# Nanobody replacements against a Microbulbifer DUF2383 protein

The target is a DUF2383 domain-containing protein from Microbulbifer.

Target sequence: MTLMRSDRQVALRDLHLAMQESADLYQCTAEFLQDSAASKICNTLANERLRLAEQLEQEIRAEGELPSEPDRDKEAIEELQQRLETLFTEDQVAGVMGHRLEAERGMQAFLHNEDLSVLEEESSSLLAECRGAVDGAINRLVEFLGEP

Starting nanobody, numbered sequentially along the chain: EVQLQASGGGLVQAGGSLRLSCAASGRSLSNRAVAWFRQAPGKEREFVTAISSYYDITSYTDSVKGRFTISRDNAKNTVYLEMNSLKPEDTAVYYCATNGGGLYLGLSKEDEYNYWGQGTQVTVSS

The predicted pose of the binder on its target:
């Protein structure tokens, strides 16, 4: 038996997934880099995304649903780590952080997608927090990379 | 509103090849995971392959490894599935699906995909 989700339920789950996956990627990146300054940035951003994901879980439960329980695939985590090693052979810190910046710009575009507009009525504050977190991450990464 | 259009199916002899396309309109597939699932008559829908939203990490079910290849063309807002060395057991309706945000863990989990295309029929004759 398959339950149909409303537009709001889909939007909440999509946003929750985006925050949770972003947190996991930042945590993996922090472990990979082993540069103390870059690792601290990534860990700070990961913790911020986890807090937002937790708030979204509360909204999902208020809708009468259960949040997704991620089954972290160890093979996928190992593949991500191998991919990072393959992609970045020179100046690993700048390369990896540059890819994180690109990902955040993609996230920024996602957060303004019309698919999420349903959240502007009942979850506007949380959506704004997510948008602010991404804007802040972009600024922090640009500053780290030394962009003018 | 996002719409996915799966196409490229058809009838092919065993050992042959097909290329499926999953084209999106209304929203970009950039930075989004895309998966192919298939459902044979009388069977439950099963995971075939996926490409992650970030770093283009690919995952394949065991029965298609080495024969199927998933790829992304962001300029065309399209994901492809190249199917080679087709077998009769590959006969199914193939569905493409995507999510609303990033996904690179749990790529084979059907519940993580909220947007689905209509299926395209692949029939492999002996």
């Amino acid at each position: 038996m398959t339950l149909m989700r409303s537009d709001r339920q889909v939007a909440l789950r999509d946003l929750h997934l985006a925050m949770q996956e972003s947190a996991d990627l930042y945590q993996c990146t922090a472990e990979f880099l082993q540069d103390s300054a870059a690792s601290k940035i990534c860990n700070t951003l990961a913790n911020e995304r986890l807090r937002l994901a937790e708030q979204l879980e509360q909204e999902i439960r208020a809708e009468g649903e259960l949040p997704s329980e991620p089954d972290r695939d160890k093979e996928a985590i190992e593949e991500l780590q191998q991919r990072l090693e393959t992609l970045f052979t020179e100046d690993q810190v700048a390369g990896v952080m540059g890819h994180r910046l690109e990902a955040e710009r993609g996230m920024q575009a996602f957060l303004h997608n019309e698919d999420l507009s349903v959240l502007e009525e009942e979850s506007s504050s949380l959506l704004a927090e997510c948008r602010g977190a991404v804007d802040g991450a972009i600024n922090r990464l640009v500053e780290f990379l030394g962009e003018p | 509103e996002v719409q996915l259009q799966a196409s490229g199916g058809g009838l092919v002899q065993a050992g042959g090849s097909l290329r499926l396309s999953c084209a999106a309109s209304g929203r970009s597939l950039s930075n989004r995971a895309v998966a192919w699932f298939r459902q044979a008559p009388g069977k439950e829908r099963e995971f075939v392959t996926a490409i992650s939203s970030y770093y283009d990490i690919t995952s394949y079910t065991d029965s298609v490894k080495g024969r199927f290849t998933i790829s992304r063309d962001n300029a065309k807002n399209t994901v492809y599935l190249e199917m080679n060395s087709l077998k009769p057991e590959d006969t199914a309706v193939y569905y493409c699906a995507t999510n609303g945000g990033g996904l690179y863990l749990g790529l084979s989990k059907e519940d993580e995909y909220n947007y689905w295309g209509q299926g395209t029929q692949v029939t492999v004759s002996s």

All structures and binding effects described here are computed, and none has been measured.

## Gly100Leu/Asn114His

With Gly100Leu/Asn114His in CDR3, computed binding stays about level with the starting design, our first baseline. Leu100 keeps the glycine's backbone hydrogen bond to target Asp14 and adds packing against Asp14 and Asp115. His114, like the asparagine, rests on target Val10 and hydrogen-bonds to Asp14. The extra packing brings no evident net gain, and neither replacement is kept.

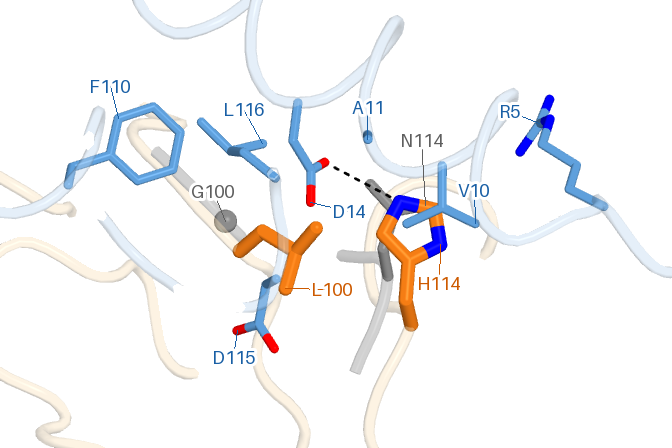
Gly100Leu/Asn114His near target Val10, Asp14 and Asp115, with old side chains gray, new ones orange and target residues blue. In every panel, a dashed line is a polar contact in that particular model; some don't hold up in repeat predictions, and the text doesn't count them.

## Asn114Asp

The Asn114Asp mutant is far less likely to bind, by the model, and is set aside. Asn114 touches target Val10 and hydrogen-bonds to Asp14, but the mutant cannot be placed reliably on the target. A plausible cause is that aspartate removes a hydrogen-bond donor and puts a negative charge beside the target's carboxylate.

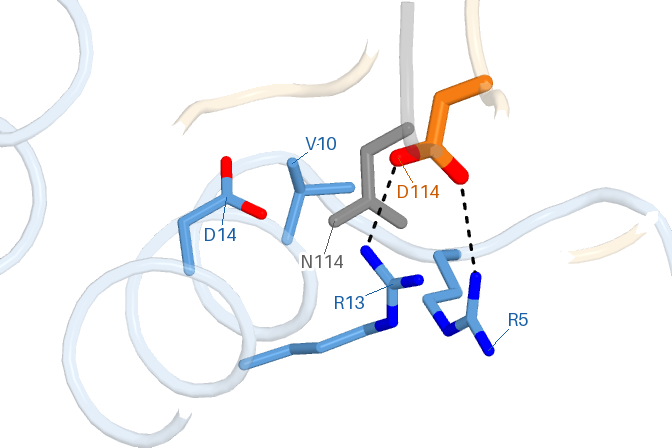
Asn114Asp with target Arg5, Val10, Arg13 and Asp14.

## Tyr54Ala/Gly102Ser

Tyr54Ala/Gly102Ser scores about the same as the baseline, which stands. In CDR2, Tyr54 lies against target Leu25 and Ala103, whereas alanine only grazes Leu25. In CDR3, Ser102 turns the glycine's faint contact with target Glu21 into a hydrogen bond, while binder Gly100 loses its bond to target Asp14. Gains and losses may cancel.

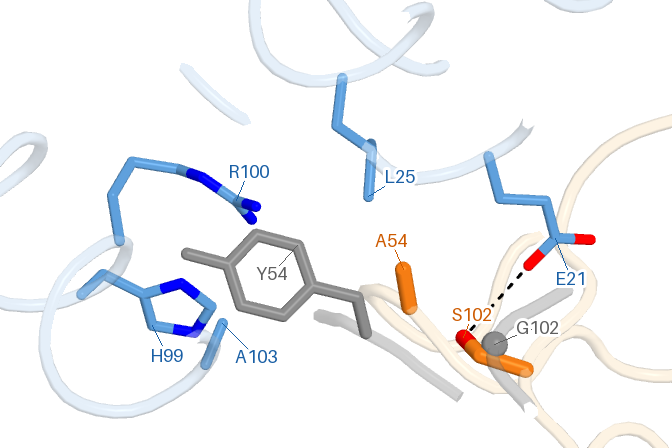
Tyr54Ala/Gly102Ser with target Glu21, Leu25 and Ala103.

## Asn31Phe/Arg32Tyr

Computed binding goes up sharply with Asn31Phe/Arg32Tyr, which becomes the baseline. The old CDR1 residues hardly reach the target. Now Phe31 packs against target Ala109, Phe110 and Asn113, while Tyr32 leans on Phe110 and hydrogen-bonds to Asp115. Aromatic rings probably suit this partly hydrophobic helix end, though the credit cannot be divided between them.

The nanobody also shifts. Its Arg27 gains a salt bridge to target Asp14 and its Tyr55 a hydrogen bond to target Arg100, while its Tyr54 leaves target Leu25 and Ala103.

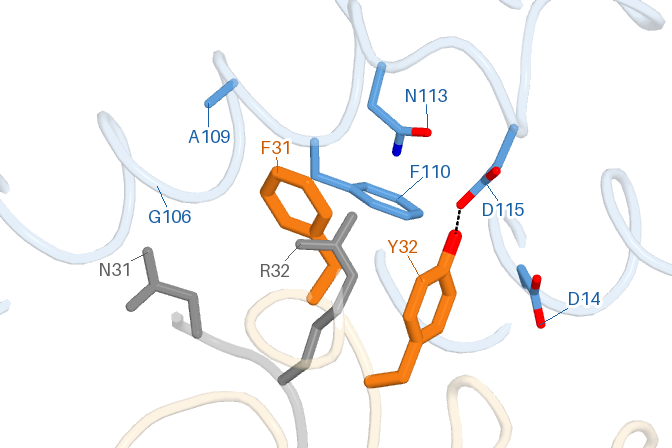
Asn31Phe/Arg32Tyr with target Ala109, Phe110, Asn113 and Asp115.

## Arg27Leu

Arg27Leu is predicted to bind more weakly than the new baseline and is dropped. Arg27 in CDR1 forms salt bridges with target Asp14 and Asp115, whereas leucine merely brushes Asp115. Binder Asn114 also loses its packing on target Val10. The likely cost is leaving an acidic patch without its countercharge.

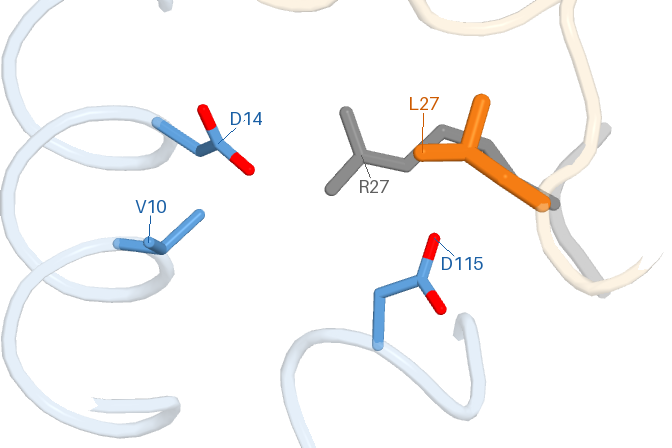
Arg27Leu with target Val10, Asp14 and Asp115.

## Arg27Pro

With Arg27Pro, the nanobody scores far below the baseline. No dependable arrangement of the complex emerges, so the new contacts are unknown. Proline cannot replace the salt bridges to target Asp14 and Asp115, and its constrained backbone may also distort CDR1.

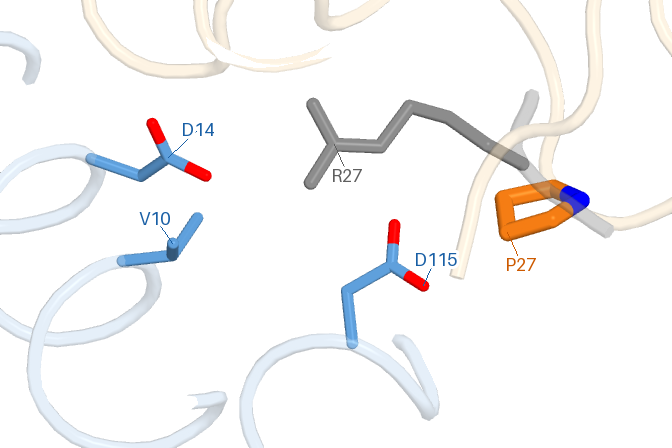
Arg27Pro laid onto the baseline pose, with target Val10, Asp14 and Asp115.

## Arg27Phe

The model makes Arg27Phe much less likely to bind, and finds no convincing placement for it. Phenylalanine offers bulk but no charge to pair with target Asp14 and Asp115. Since leucine, proline and phenylalanine all do worse, arginine's charge and reach seem to be what matters, and Arg27 stays.

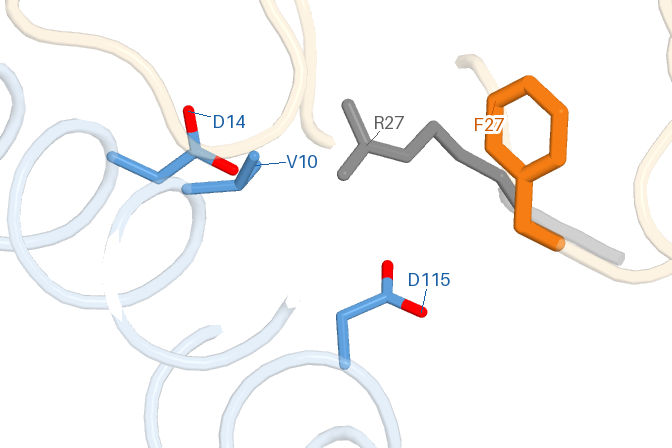
Arg27Phe superimposed on the baseline pose, with target Val10, Asp14 and Asp115.

## Leu107Pro

Computed binding goes down steeply with Leu107Pro, so leucine is retained. This CDR3 residue only skims target Asp73, and proline makes no lasting contact. Yet the nanobody moves, separating its Arg27 from target Asp14 and its Phe31 from target Ala109 and Phe110, despite some new packing elsewhere. Proline may reshape CDR3 enough to unseat CDR1.

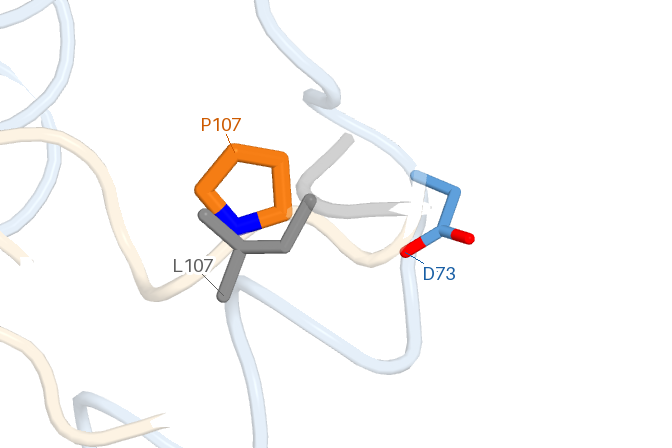
Leu107Pro with target Asp73.

## Tyr55Val

The Tyr55Val mutant is predicted to bind more tightly and is carried forward. Tyr55 in CDR2 packs against target Leu25, Leu80 and His99 and hydrogen-bonds to Arg100; valine retains only this position's backbone hydrogen bond to target Arg83.

Elsewhere, binder Tyr104 gains packing on target Glu21 and a hydrogen bond to the Leu25 backbone, while binder Glu112 loses its salt bridge to target Arg13. A smaller side chain may let the loops settle better, but the contacts alone do not explain the gain.

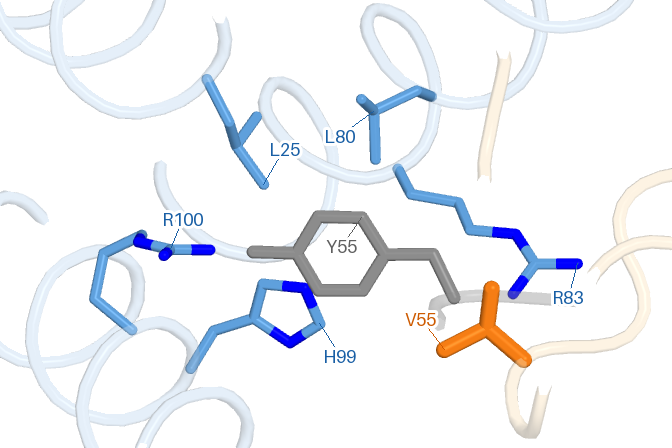
Tyr55Val with target Leu25, Leu80, Arg83, His99 and Arg100.

## Leu105Gly

Leu105Gly scores above the baseline and takes its place. Leu105 in CDR3 lies against target Leu17, Gln20, Glu21, Pro70 and Arg72, with a backbone hydrogen bond to Glu21. Glycine makes only glancing contacts, and neighboring Tyr104 also lets go of target Glu21.

In exchange, binder Arg27, Tyr32 and Tyr54 gain packing on target Asp115, Asp14 and Met107, respectively. Removing a hydrophobic side chain from largely polar surroundings, or freeing the backbone, may allow CDR1 and CDR2 to sit closer.

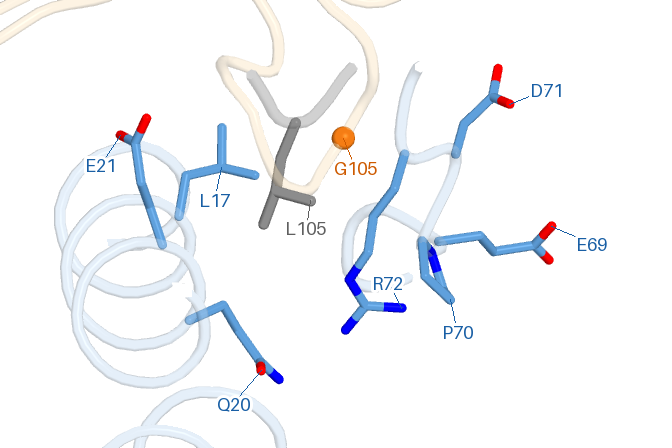
Leu105Gly with target Leu17, Gln20, Glu21, Pro70 and Arg72.

## Tyr54Arg

By the model, Tyr54Arg is far less likely to bind, and it is not kept. Tyr54 now covers target Gly106, Met107 and Phe110. Arginine instead reaches target Ala18 and forms a salt bridge with Glu21, while binder Asp56 loses its backbone bond to target Arg83. The ion pair apparently cannot repay the lost contacts. Alanine is tolerated here in the earlier double mutant, so the ring's value may depend on the pose.

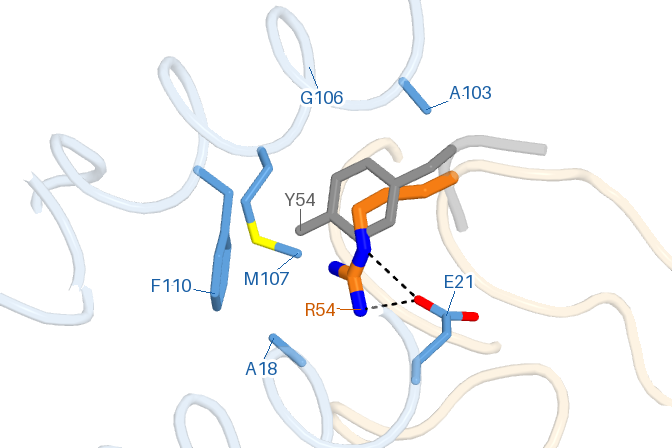
Tyr54Arg with target Ala18, Glu21, Gly106, Met107 and Phe110.

## Ser59Val/Gly100Thr

Ser59Val/Gly100Thr sends computed binding far down and is discarded. Val59 trades serine's hydrogen bond to target Asp73 for packing on Glu75 and Ala76. Thr100 hydrogen-bonds to target Asp14 and packs against Asp14 and Leu17, where glycine makes little contact. However, binder Tyr32 and Tyr54 lose their packing on target Asp14 and Phe110, respectively. The new contacts may displace better ones, and either replacement could be responsible.

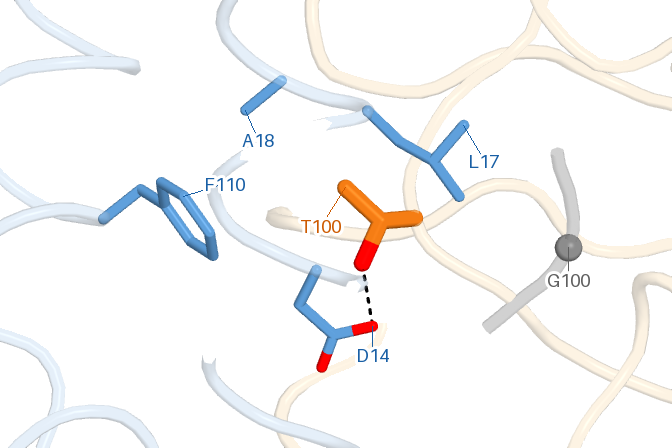
Gly100Thr with target Asp14, Leu17, Ala18 and Phe110, the old binder laid onto the new pose.

## Glu112Asn/Asn114Ser

Much weaker binding is predicted for Glu112Asn/Asn114Ser, leaving the baseline unchanged. Glu112 holds target Arg13 through a salt bridge and a backbone hydrogen bond, and also bonds to Ser68; asparagine keeps only the Ser68 bond. Ser114 preserves its predecessor's hydrogen bond to target Arg5 and adds packing on Val10. Losing the hold on Arg13 is the likelier cause, although neither replacement is tested alone.

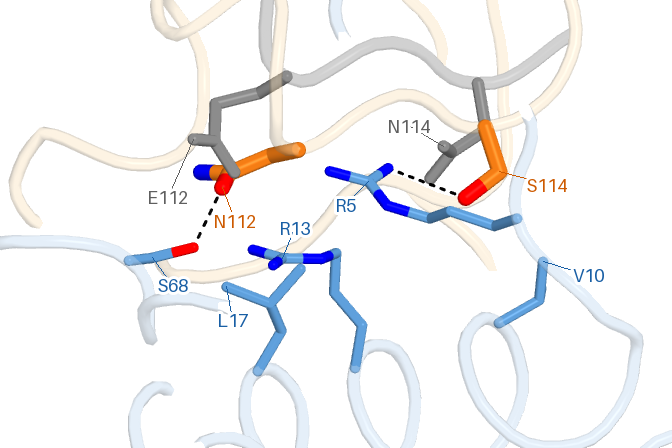
Glu112Asn/Asn114Ser with target Arg5, Val10, Arg13 and Ser68.

## Tyr113Arg

The Tyr113Arg mutant scores far below the baseline and goes no further. Tyr113 scarcely meets target Arg13, and arginine finds no stable partner, so direct contacts explain little. The pose changes, costing binder Arg27 its packing on target Asp115 and binder Val55 its packing on target Leu25 and His99. The tyrosine may support the shape of CDR3, or a positive charge may be unwelcome near target Arg13.

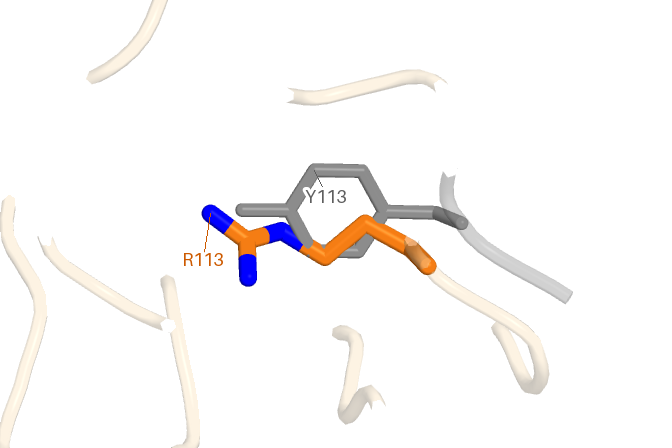
Tyr113Arg, with no target residue near enough to be drawn.

## Tyr32Ile

Computed binding falls a long way with Tyr32Ile, so tyrosine stays. Tyr32 packs against target Asp14 and Phe110 and hydrogen-bonds to Asp115, whereas isoleucine holds on to nothing. The nanobody shifts, and its Phe31 comes off target Ala109 and Asn113. A shorter, branched side chain presumably cannot stand in for a ring that combines flat packing with a polar tip.

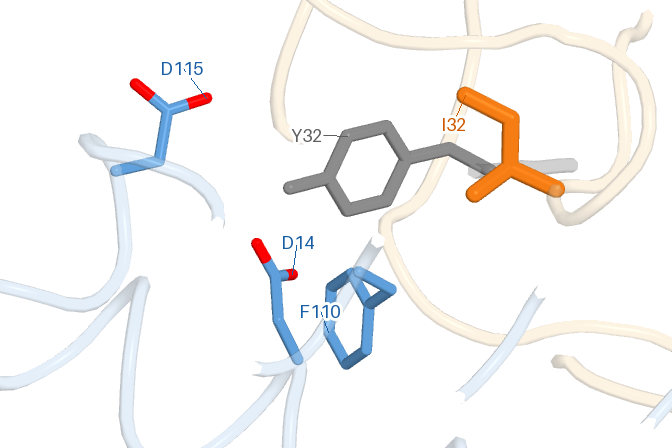
Tyr32Ile with target Asp14, Phe110 and Asp115.

## Ser53Asn

Ser53Asn is about as likely to bind as the baseline, by the model, and is not adopted. Asparagine in this CDR2 position hydrogen-bonds to target Glu21, which serine only just reaches. Meanwhile binder Val55 and Leu103 lose their packing on target Leu25, and Val55 also leaves target His99, which may offset the new bond.

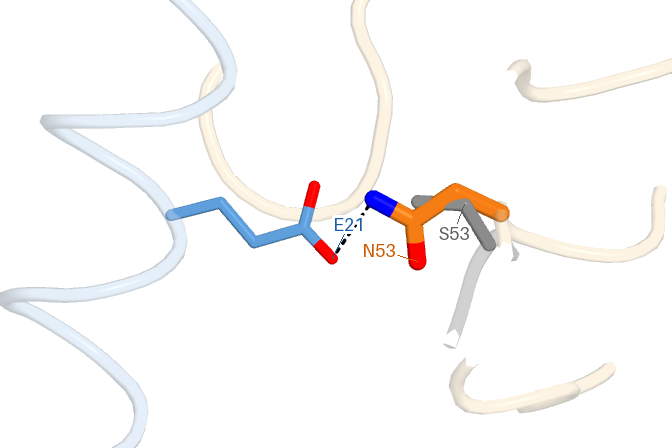
Ser53Asn with target Glu21.

## Tyr32Lys/Gly101Asp

Tyr32Lys/Gly101Asp is predicted to bind far more weakly and is rejected. Its placement is too uncertain to yield contacts. Lysine removes the ring that lies against target Asp14 and Phe110. Aspartate adds bulk and charge where Gly101 lightly touches target Arg13 and Leu17, on a helix that also carries acidic residues. Either change could be disruptive, though Tyr32Ile suggests that losing the tyrosine may be enough.

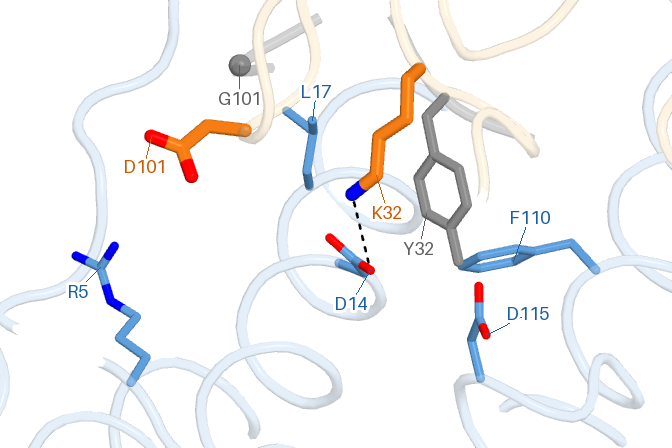
Tyr32Lys/Gly101Asp with target Asp14, Leu17, Phe110 and Asp115.

## Leu103Val/Tyr115Met

With Leu103Val/Tyr115Met, the design scores far below the baseline, and neither replacement is retained. Val103 still packs against target Glu21 and Leu25, as leucine does, but Met115 loses the tyrosine's contact with target Val10. The binder repositions, its Tyr54 leaving target Phe110 and its Asn99 losing a backbone bond to target Arg13. The contacts point toward binder position 115 without ruling out 103.

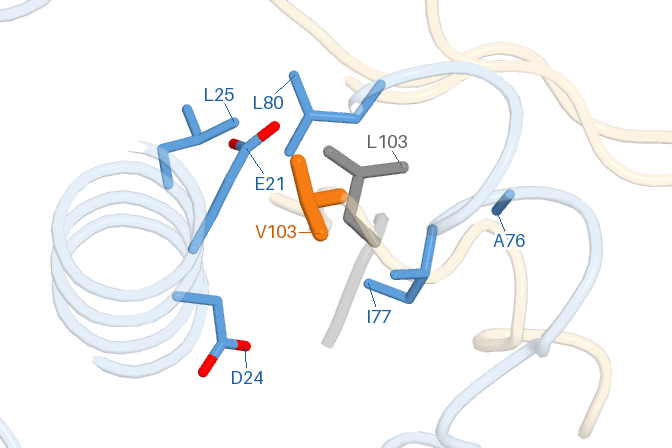
Leu103Val with target Glu21, Asp24, Leu25 and Leu80.

## Asn31Phe/Arg32Tyr/Tyr55Val/Leu105Gly

The best design overall carries Asn31Phe/Arg32Tyr/Tyr55Val/Leu105Gly. It is predicted to bind far more tightly than the starting nanobody, and its interface is modelled with confidence.

Final sequence: EVQLQASGGGLVQAGGSLRLSCAASGRSLSFYAVAWFRQAPGKEREFVTAISSYVDITSYTDSVKGRFTISRDNAKNTVYLEMNSLKPEDTAVYYCATNGGGLYGGLSKEDEYNYWGQGTQVTVSS

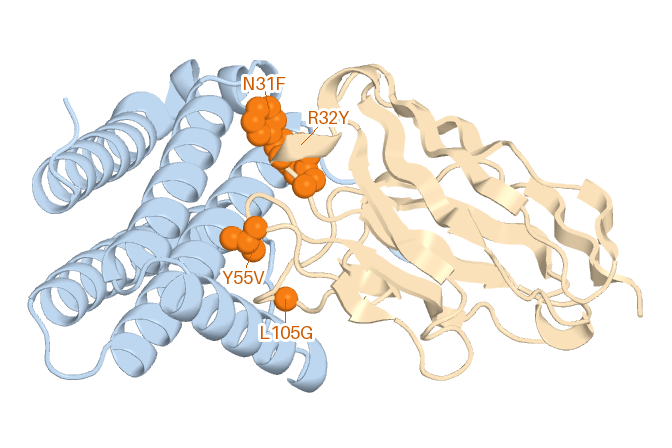
The whole final complex, with the target pale blue, the binder pale orange and the side chains that differ from the start as orange spheres.

Against this target, the predictions favor an aromatic cluster around target Phe110, built from binder Phe31, Tyr32 and Tyr54, with Tyr32 also hydrogen-bonding to target Asp115. They favor matched charges alongside it: binder Arg27 against target Asp14 and Asp115 and, on less direct evidence, binder Glu112 against target Arg13.

Smaller side chains are preferred at binder positions 55 and 105. In the final model, Val55 fits against target Leu25 and His99, while Tyr104, next to Gly105, lies along the target loop from Glu69 to Arg72. Binder Ser59, bonded to target Asp73, and binder Leu103 and Tyr115, packed on target Leu25 and Val10 respectively, look worth preserving, though each is changed only in a double mutant.

The predictions disfavor uncharged replacements for binder Arg27, loss of the ring at 32, arginine at 54 or 113, proline at 107 and aspartate at 114. They also give little reward for an added hydrogen bond or salt bridge that costs existing packing, especially around target Phe110 and Leu25.